# A two-helix minibinder against a Bacteroidota SRPBCC protein

One methionine stands out on this SRPBCC family protein from Bacteroidota. It closes a helical run made almost entirely of methionines, offering a flexible, greasy surface to the starting design, a 72-residue minibinder.

Target: MSKTHVTGESCFINKPADAVFDLFSDFSRLADTLPEEHKDKVTITQDTILANAQGMQVGVKVTERQAPSLIVMEQHGSVPFSFNLYVHIRPQEEGCRLQLELDAQLNMMMKMMLGGKLQEFVNQFTSKLAEGLNK

Starting binder: DDDEEAFAFARRFADDFVEDVMEEFRRRFGGDDDDDDDERREILERLISFLKNLFPLFITFFFRAVRRFRNQ

The two are predicted to dock like this:
């Protein structure tokens, strides 16, 4: 396996950095957002989201919080590859910039199959989160 | 409304991503059942199961969280 690194484009958020940080830093605050039909499949704690499907348990775990500027998450459970997701939140003007960064240990097969899709995903995911936060 | 649009986008993006991965898998491994690498197949199947069953839940979870934040 070798490291695949993706750095997304930063997006401006017209909200303070600490408010954006608080949104992503405690998963238990997000438990109410699950639709009723999914609550049996997902276990949420302050630091973890663990989802169950088809005998597989996979999720994410927060491993580092540096308020208000950084949240780091890693794979949790029986994920077939390791990863770290970095949520960067940098104060700028009266708001902040949100930028996602992903490191993954992928074998050559996964790299060929995922291709540029990870980069596109990270950019689009960041853009859509920012769009929602800016409303 | 905005949640349904974001949800549909997240679902379509995840489905398209999974289909691309499945097509690549079939292209490289699908036409022949000779001595396959069981370890590589198992790892790929776990990745695909994650993408099909769990990835959309995570994407939707974060988009719903953003909507809740905006409405506070």
């Amino acid at each position: 396996m070798s490291k695949t690194h993706v750095t997304g484009e930063s997006c401006f958020i017209n909200k303070p950095a600490d408010a954006v940080f608080d949104l992503f830093s405690d998963f238990s605050r997000l438990a109410d957002t699950l639709p009723e039909e999914h609550k049996d499949k997902v276990t949420i704690t302050q630091d973890t989201i663990l989802a169950n499907a088809q005998g597989m348990q996979v999720g994410v775990k927060v491993t580092e919080r540096q308020a208000p500027s950084l949240i780091v998450m890693e794979q949790h459970g029986s994920v077939p590859f390791s990863f770290n997701l970095y949520v960067h939140i940098r104060p700028q003007e009266e708001g902040c910039r949100l930028q996602l960064e992903l490191d993954a240990q992928l074998n050559m097969m996964m790299k060929m199959m995922l291709g540029g899709k990870l980069q596109e995903f990270v950019n689009q995911f960041t853009s859509k989160l920012a769009e929602g936060l800016n409303k | 409304d905005d949640d349904e649009e974001a949800f549909a986008f997240a679902r379509r993006f995840a489905d398209d991503f999974v289909e691309d991965v499945m097509e690549e898998f079939r292209r490289r491994f699908g036409g022949d059942d000779d001595d396959d690498d069981d370890e590589r197949r198992e790892i790929l199947e776990r990745l695909i199961s994650f993408l099909k069953n769990l990835f959309p839940l995570f994407i939707t979870f974060f988009f719903r969280a953003v909507r809740r934040f905006r409405n506070q």

Nothing here was measured: the structures and their effects on binding are all computer predictions.

That methionine is the target's Met113. The binder's helix 1 lies along the target from there to Lys128, while helix 2 crosses the strands around target Val58 and reaches the helices bearing Leu23 and Leu133. Mutations are always in the binder, and each trial is compared with the parent sequence, the best design up to that point.

## Around the methionine helix and the strands

The first trial, Ile43Gln, changes a helix 2 residue that only grazes target Met110. It is predicted to be neutral, and the parent sequence stays. The glutamine hydrogen-bonds to target Asn107, but a bond at the rim may do little more than replace one to water.

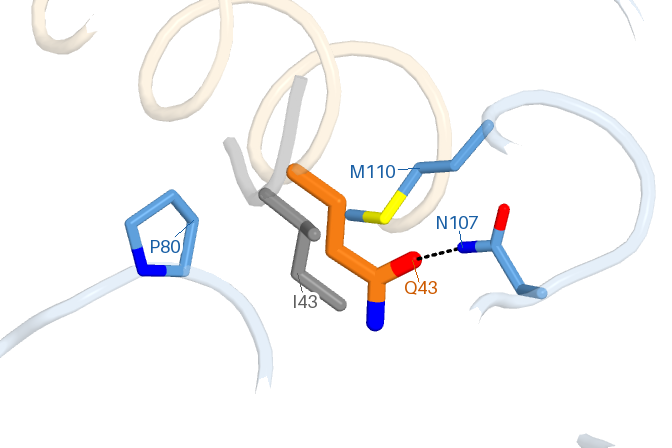
Ile43Gln near target Pro80, Asn107 and Met110, with the old side chain in gray, the new one in orange and the target's residues in blue. Dashes in these pictures mark polar contacts in a single prediction; the text goes by what most predictions agree on, which may be fewer bonds.

Val21Met/Arg46Ile/Arg64Gln alters a valine resting on target Met113 and Leu114, an arginine that hydrogen-bonds to the backbone of target Ser78 and touches Pro80, and another arginine against target Thr33. The modelled interaction gets weaker, so the set is dropped. The complex has no reliable pose, leaving no contacts to explain why.

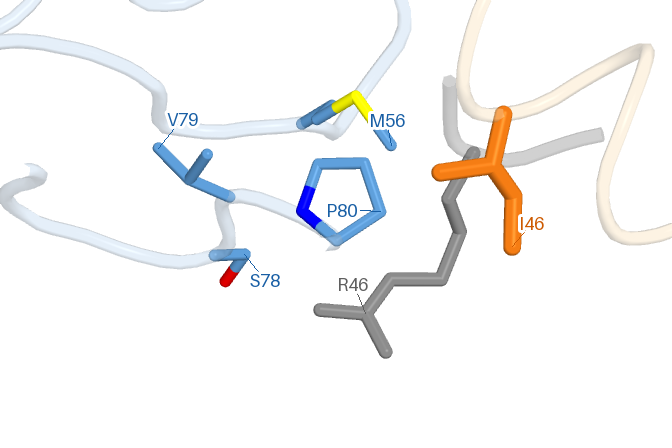
Arg46Ile beside target Met56, Ser78, Val79 and Pro80.

In Phe13Leu/Phe58Ile, the first ring lies on target Phe121 and Gln124, while the second has no consistent partner. Predicted affinity holds level, and neither mutation is kept. Leu13 retains those neighbors and adds target Phe125, and Ile58 meets target Gly59, but binder Arg46 loses its contacts. Gains and losses may cancel.

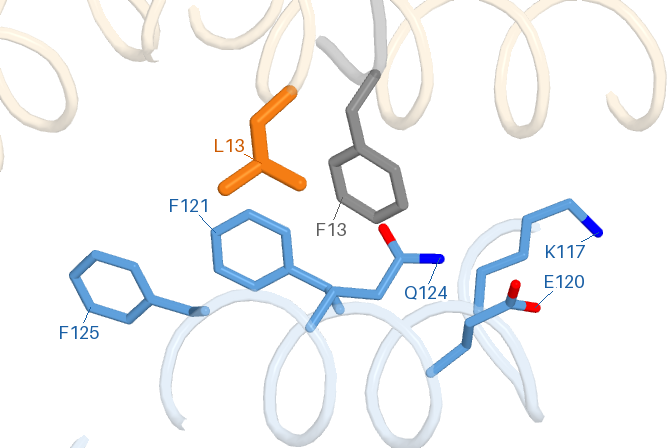
Phe13Leu among target Lys117, Glu120, Phe121, Gln124 and Phe125.

## Helix 2 and the groove by target Leu23

Asp2Glu/Phe58Ile/Phe69Trp changes two residues without steady contacts, plus Phe69, which nestles among target Lys15, Ala19, Leu23 and Leu133. The combination is predicted to be beneficial and becomes the parent sequence. Glu2 forms a salt bridge with target Lys135, and Ile58 settles on target Ala51 and Val58. Trp69 keeps the old neighbors and hydrogen-bonds to the backbone of target Ala19, which a phenylalanine side chain cannot do. Any of the three could contribute.

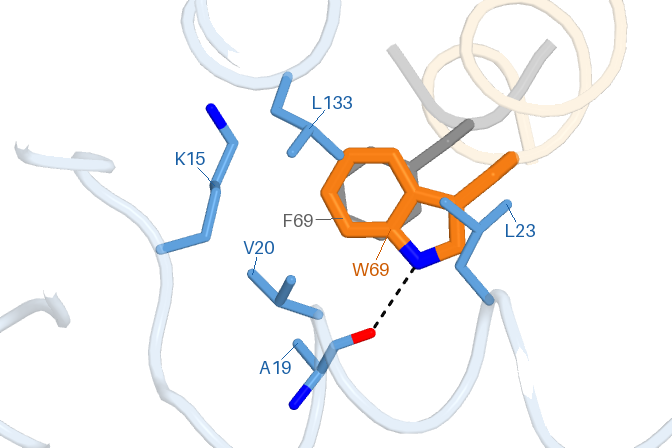
Phe69Trp with target Lys15, Ala19, Val20, Leu23 and Leu133.

Next is Leu57Ile/Val66Ile/Arg68Ala. Leu57 touches target His38, Lys41, Val42 and Ala51; Val66 sits on target Gly132 and Leu133; Arg68 pairs with target Asp32 and leans on Thr33. Modelled binding is essentially unchanged, as is the parent sequence. Ile57 keeps only target Ala51, Ile66 adds target Leu129, and Ala68 gives up the salt bridge. That charge pair may be worth little, or the new packing may offset its loss.

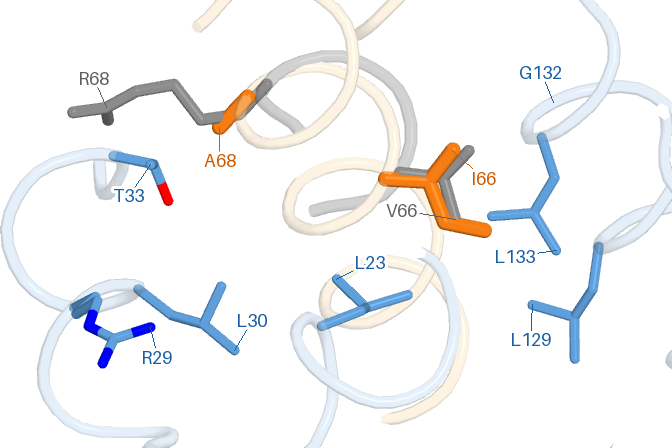
Val66Ile and Arg68Ala near target Leu23, Arg29, Thr33, Leu129, Gly132 and Leu133.

Val21Ala/Phe61Leu shrinks a valine on target Met113 and a ring among target Leu30, Leu34, Ile44 and Ile49. Predicted affinity rises, and both mutations are carried forward. Ala21 hardly reaches Met113, and Leu61 keeps only Leu34, so their own contacts don't explain the gain. Less bulk may let the helices seat differently, since binder Phe62 now reaches target Leu30 and binder Phe9 reaches target Gln124.

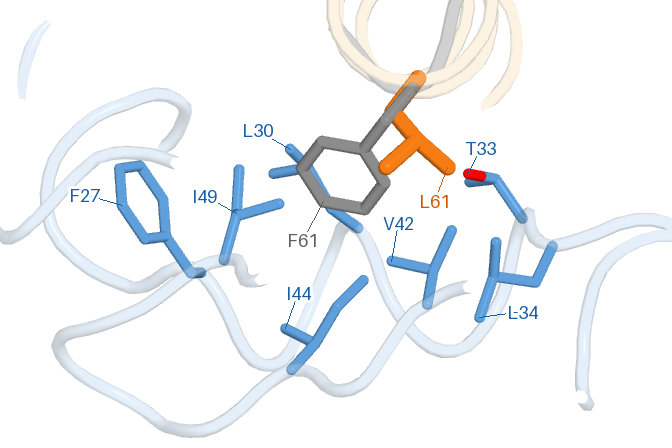
Phe61Leu amid target Phe27, Leu30, Leu34, Val42, Ile44 and Ile49.

Ala65His replaces a lone methyl group touching target Leu30. This is predicted to improve binding and joins the parent sequence. The histidine packs against target Leu23, Phe27 and Leu30 and hydrogen-bonds to the backbone of target Leu23 and Asp26. With only one mutation, the credit is clear. The ring probably fills spare room while satisfying polar backbone atoms beside it.

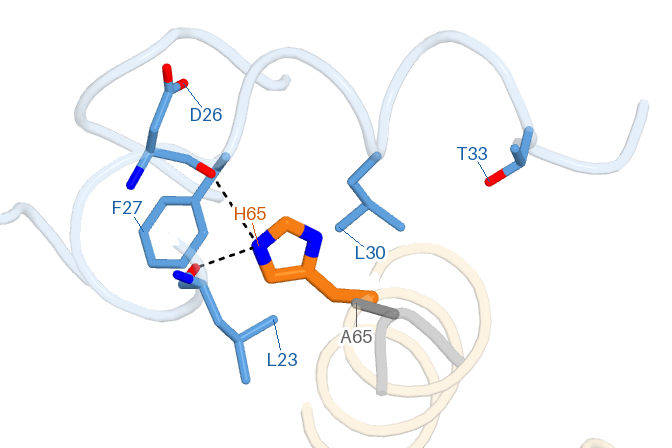
Ala65His with target Leu23, Asp26, Phe27, Leu30 and Thr33.

Phe50Ile/Trp69Glu swaps a ring on target Val58 and the tryptophan, whose pocket now includes target Val20. The pair is predicted to be deleterious and is discarded. Ile50 keeps Val58 and adds target Pro80, but Glu69 touches only target Leu23 and lacks the backbone bond. Trading a broad ring for a charge in a mostly nonpolar pocket is the likelier cause.

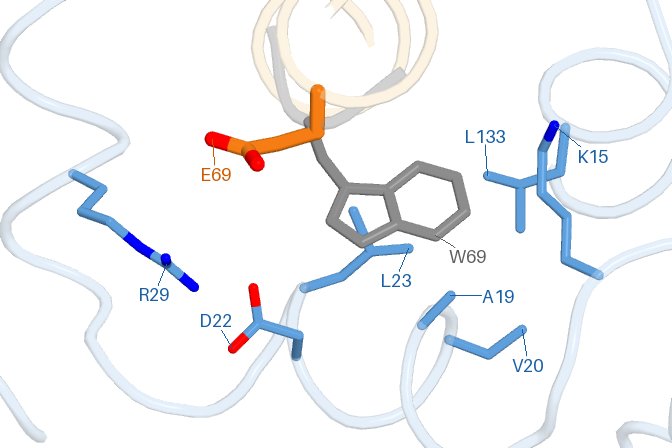
Trp69Glu near target Lys15, Ala19, Val20, Leu23 and Leu133.

Ser49Leu/Val66His involves a serine that just brushes target Gln54 and Met56, and the valine on target Gly132 and Leu133. Predicted affinity falls steeply, so the parent sequence stands. Leu49 packs against both of the serine's neighbors, and His66 bonds to the Gly132 backbone and reaches target Lys135. The whole pose shifts, however, suggesting that at least one larger side chain fits only by displacing the binder.

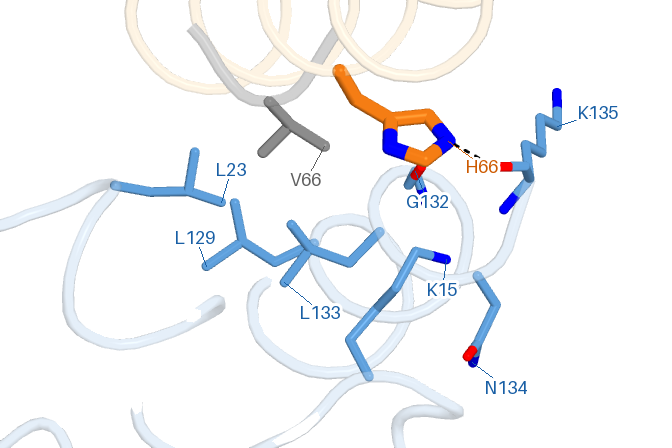
Val66His beside target Leu129, Gly132, Leu133, Asn134 and Lys135.

## The middle of helix 2 and its flanks

Asp16Leu/Leu44Lys/Ile59Leu changes an aspartate at the fringe of target Lys117, a leucine on target Met113, and an isoleucine against target Phe121 and Phe125. The modelled interaction weakens, and none is retained. Leu16 finds no steady partner, while Lys44 and Leu59 keep their predecessors' neighbors. The contacts say little here, though a charge beside methionine or a changed shape against the rings could be costly.

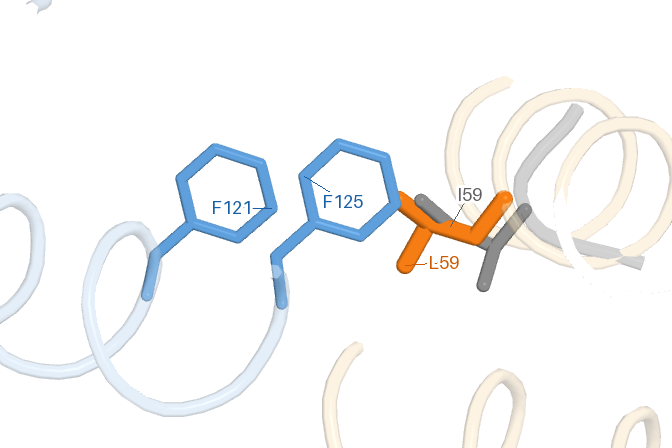
Ile59Leu against target Phe121 and Phe125.

In Asn53His/Leu54Gly/Phe55Leu, the asparagine touches target Gln54, the leucine spans target Ala51, Asn52, Ala53, Met56 and Val58, and the phenylalanine meets target Phe121. The trio is predicted to impair binding and is set aside. His53 and Leu55 keep their partners, but Gly54 has almost no contact. It is the natural suspect, because glycine both vacates the patch and tends to destabilize helices.

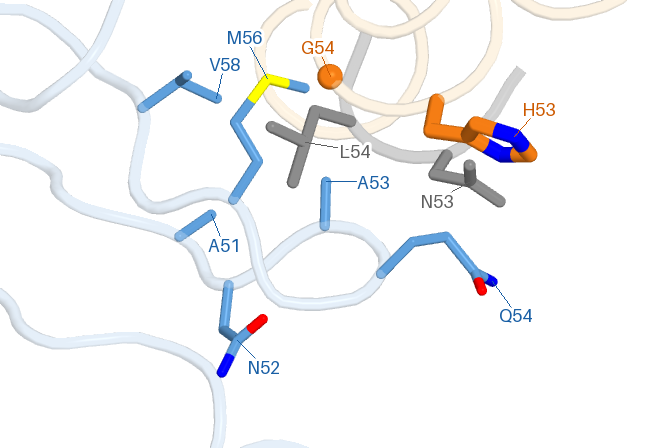
Leu54Gly and Asn53His over target Ala51, Asn52, Ala53, Gln54, Met56 and Val58.

By the time of Ile43Leu/Arg64Ser, Ile43 rests on target Met109, and Arg64 lies along target Leu30, Thr33 and Pro35, bonding to the Thr33 backbone. Predicted affinity falls, leaving the parent sequence in place. Leu43 adds target Met110, but Ser64 merely touches Thr33, and binder His65 loses its bond to target Asp26. Since position 43 tolerated glutamine earlier, losing the arginine's reach seems the more probable cause.

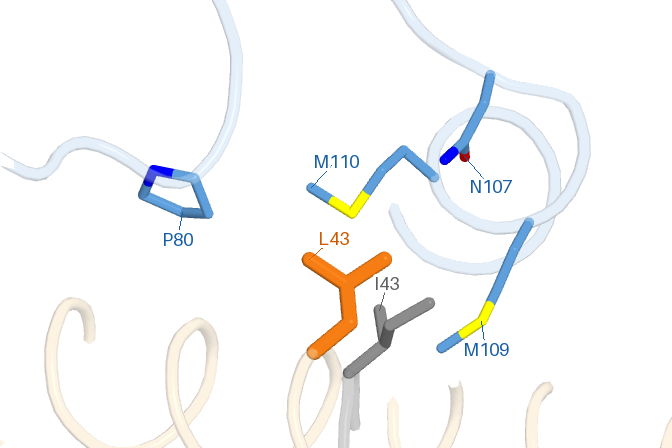
Ile43Leu near target Pro80, Asn107, Met109 and Met110.

## The aromatic face of helix 1 and contacts along helix 2

Phe17Leu/His65Ala/Trp69Phe trims a ring lying on target Leu114 and Lys117, and returns the two backbone-bonding residues near target Leu23 to their starting identities. The modelled interaction gets much weaker, and the variant is dropped. Leu17 keeps both neighbors, but Ala65 touches only target Leu30, and the backbone bonds from positions 65 and 69 vanish. That fits the histidine's earlier benefit, although the other mutations may share the cost.

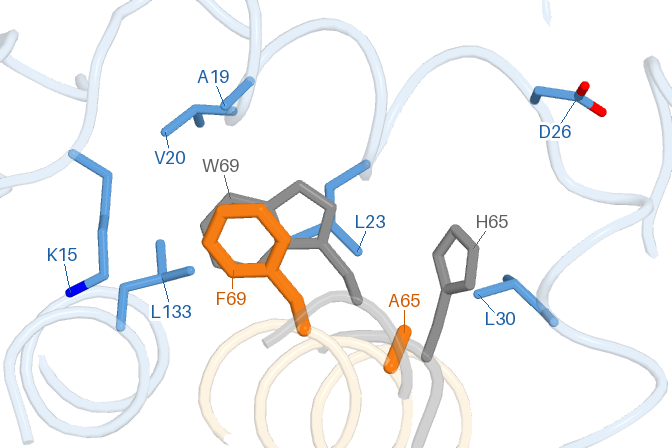
Trp69Phe and His65Ala with target Lys15, Ala19, Val20, Leu23, Asp26, Leu30 and Leu133.

Phe9Leu, on its own, replaces a ring set against target Gln124 and Lys128. It is predicted to be deleterious and is not kept. Leucine retains both and even adds target Phe121, so the contacts alone don't account for the result. A flat ring may cover those long side chains better.

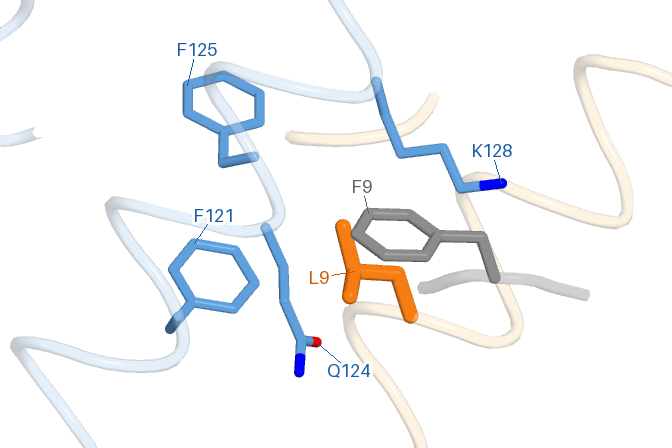
Phe9Leu with target Phe121, Gln124, Phe125 and Lys128.

Phe13Tyr/Leu54Lys puts polar groups on the ring touching target Glu120, Phe121 and Gln124 and in place of the leucine covering the patch by target Val58. Predicted affinity drops sharply, and the parent sequence remains. Tyr13 bonds to the backbone of target Lys117 and Phe121, and Lys54 to that of target Ala53. These bonds may not repay the cost of stripping water from a hydroxyl and a charge, especially as binder Ile58 also loses target Val58.

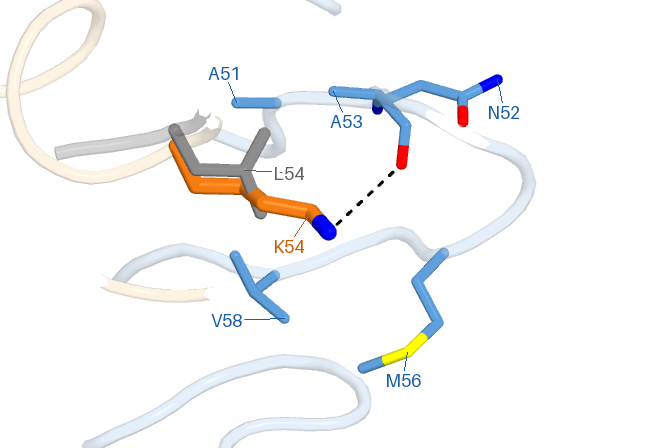
Leu54Lys over target Ala51, Asn52, Ala53, Met56 and Val58.

Phe17Leu/Arg70Met revisits the ring on target Leu114 and Lys117, along with an arginine that bonds to the backbone of target Gly132 and touches Lys135. It is predicted to impair binding severely and is discarded. Leu17 loses Leu114 this time. Met70 packs on target Lys15, Leu133 and Lys135 without the bond, and binder Trp69 loses its own to target Ala19. Either mutation could be responsible.

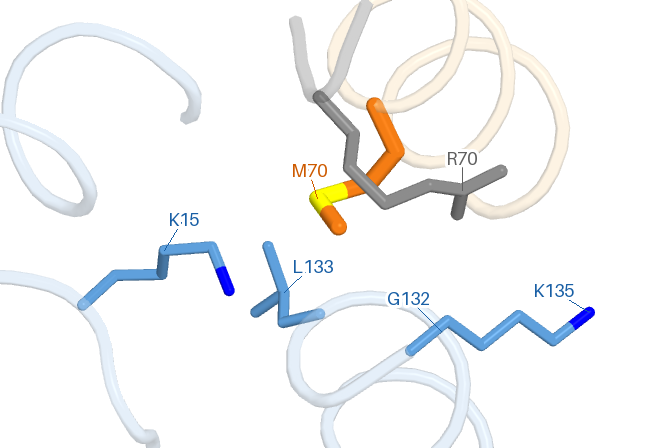
Arg70Met among target Lys15, Gly132, Leu133 and Lys135.

Phe17Arg/Phe62Tyr changes that same helix 1 ring and another enclosed by target Phe27, Ile49, Val60, Met73 and Phe125. The modelled interaction is far weaker, so neither is adopted. Arg17 brings positive charge close to target Lys117, whose salt bridge with binder Asp20 disappears. Tyr62 trades its pocket contacts for target Phe24 alone. Charge repulsion and an ill-suited hydroxyl are both plausible causes.

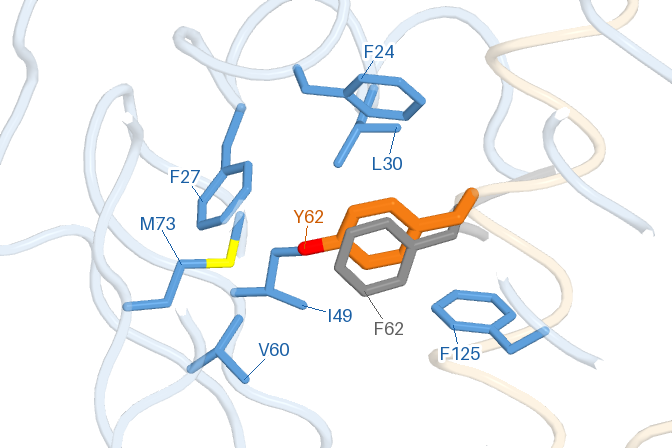
Phe62Tyr with target Phe24, Phe27, Leu30, Ile49, Val60, Met73 and Phe125.

## The assembled interface

The best design overall is the one made in the Ala65His trial, carrying Asp2Glu/Val21Ala/Phe58Ile/Phe61Leu/Ala65His/Phe69Trp. It is predicted to bind far better than the starting design, with a confidently modelled interface.

Final binder: DEDEEAFAFARRFADDFVEDAMEEFRRRFGGDDDDDDDERREILERLISFLKNLFPLIITLFFRHVRRWRNQ

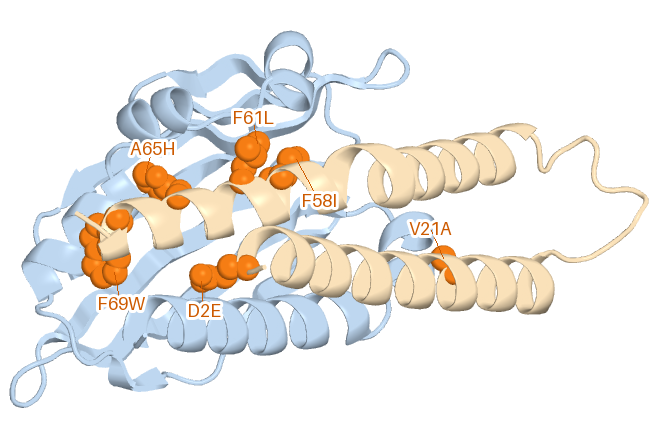
The whole final complex, with the target in pale blue, the binder in pale orange and side chains that differ from the start as orange spheres.

## What this target wants

The predictions favor a nonpolar core on helix 2, with binder Leu54 and Ile58 on the strands, Ile59 against target Phe121 and Phe125, a modest leucine at 61, and Phe62 in its hydrophobic pocket. Near target Leu23, they favor rings that both pack and hydrogen-bond to backbone: His65, shown in isolation, and probably Trp69. Binder Arg64 and Arg70 appear to help with backbone bonds of their own, while position 66 suits valine or isoleucine.

On helix 1, they favor phenylalanine at 9 and probably at 17, where every replacement came in a much poorer variant, though never alone. Alanine suffices at 21, beside target Met113.

The predictions argue against charges on the nonpolar patches, glycine at 54, added bulk at 49 and 66 together, and positive charge beside target Lys117. Tyrosine at 13 or 62 is also suspect. Most of these warnings come from combined mutations, but the broader pattern is that new hydrogen bonds accompany predicted gains only when the surrounding packing also fits.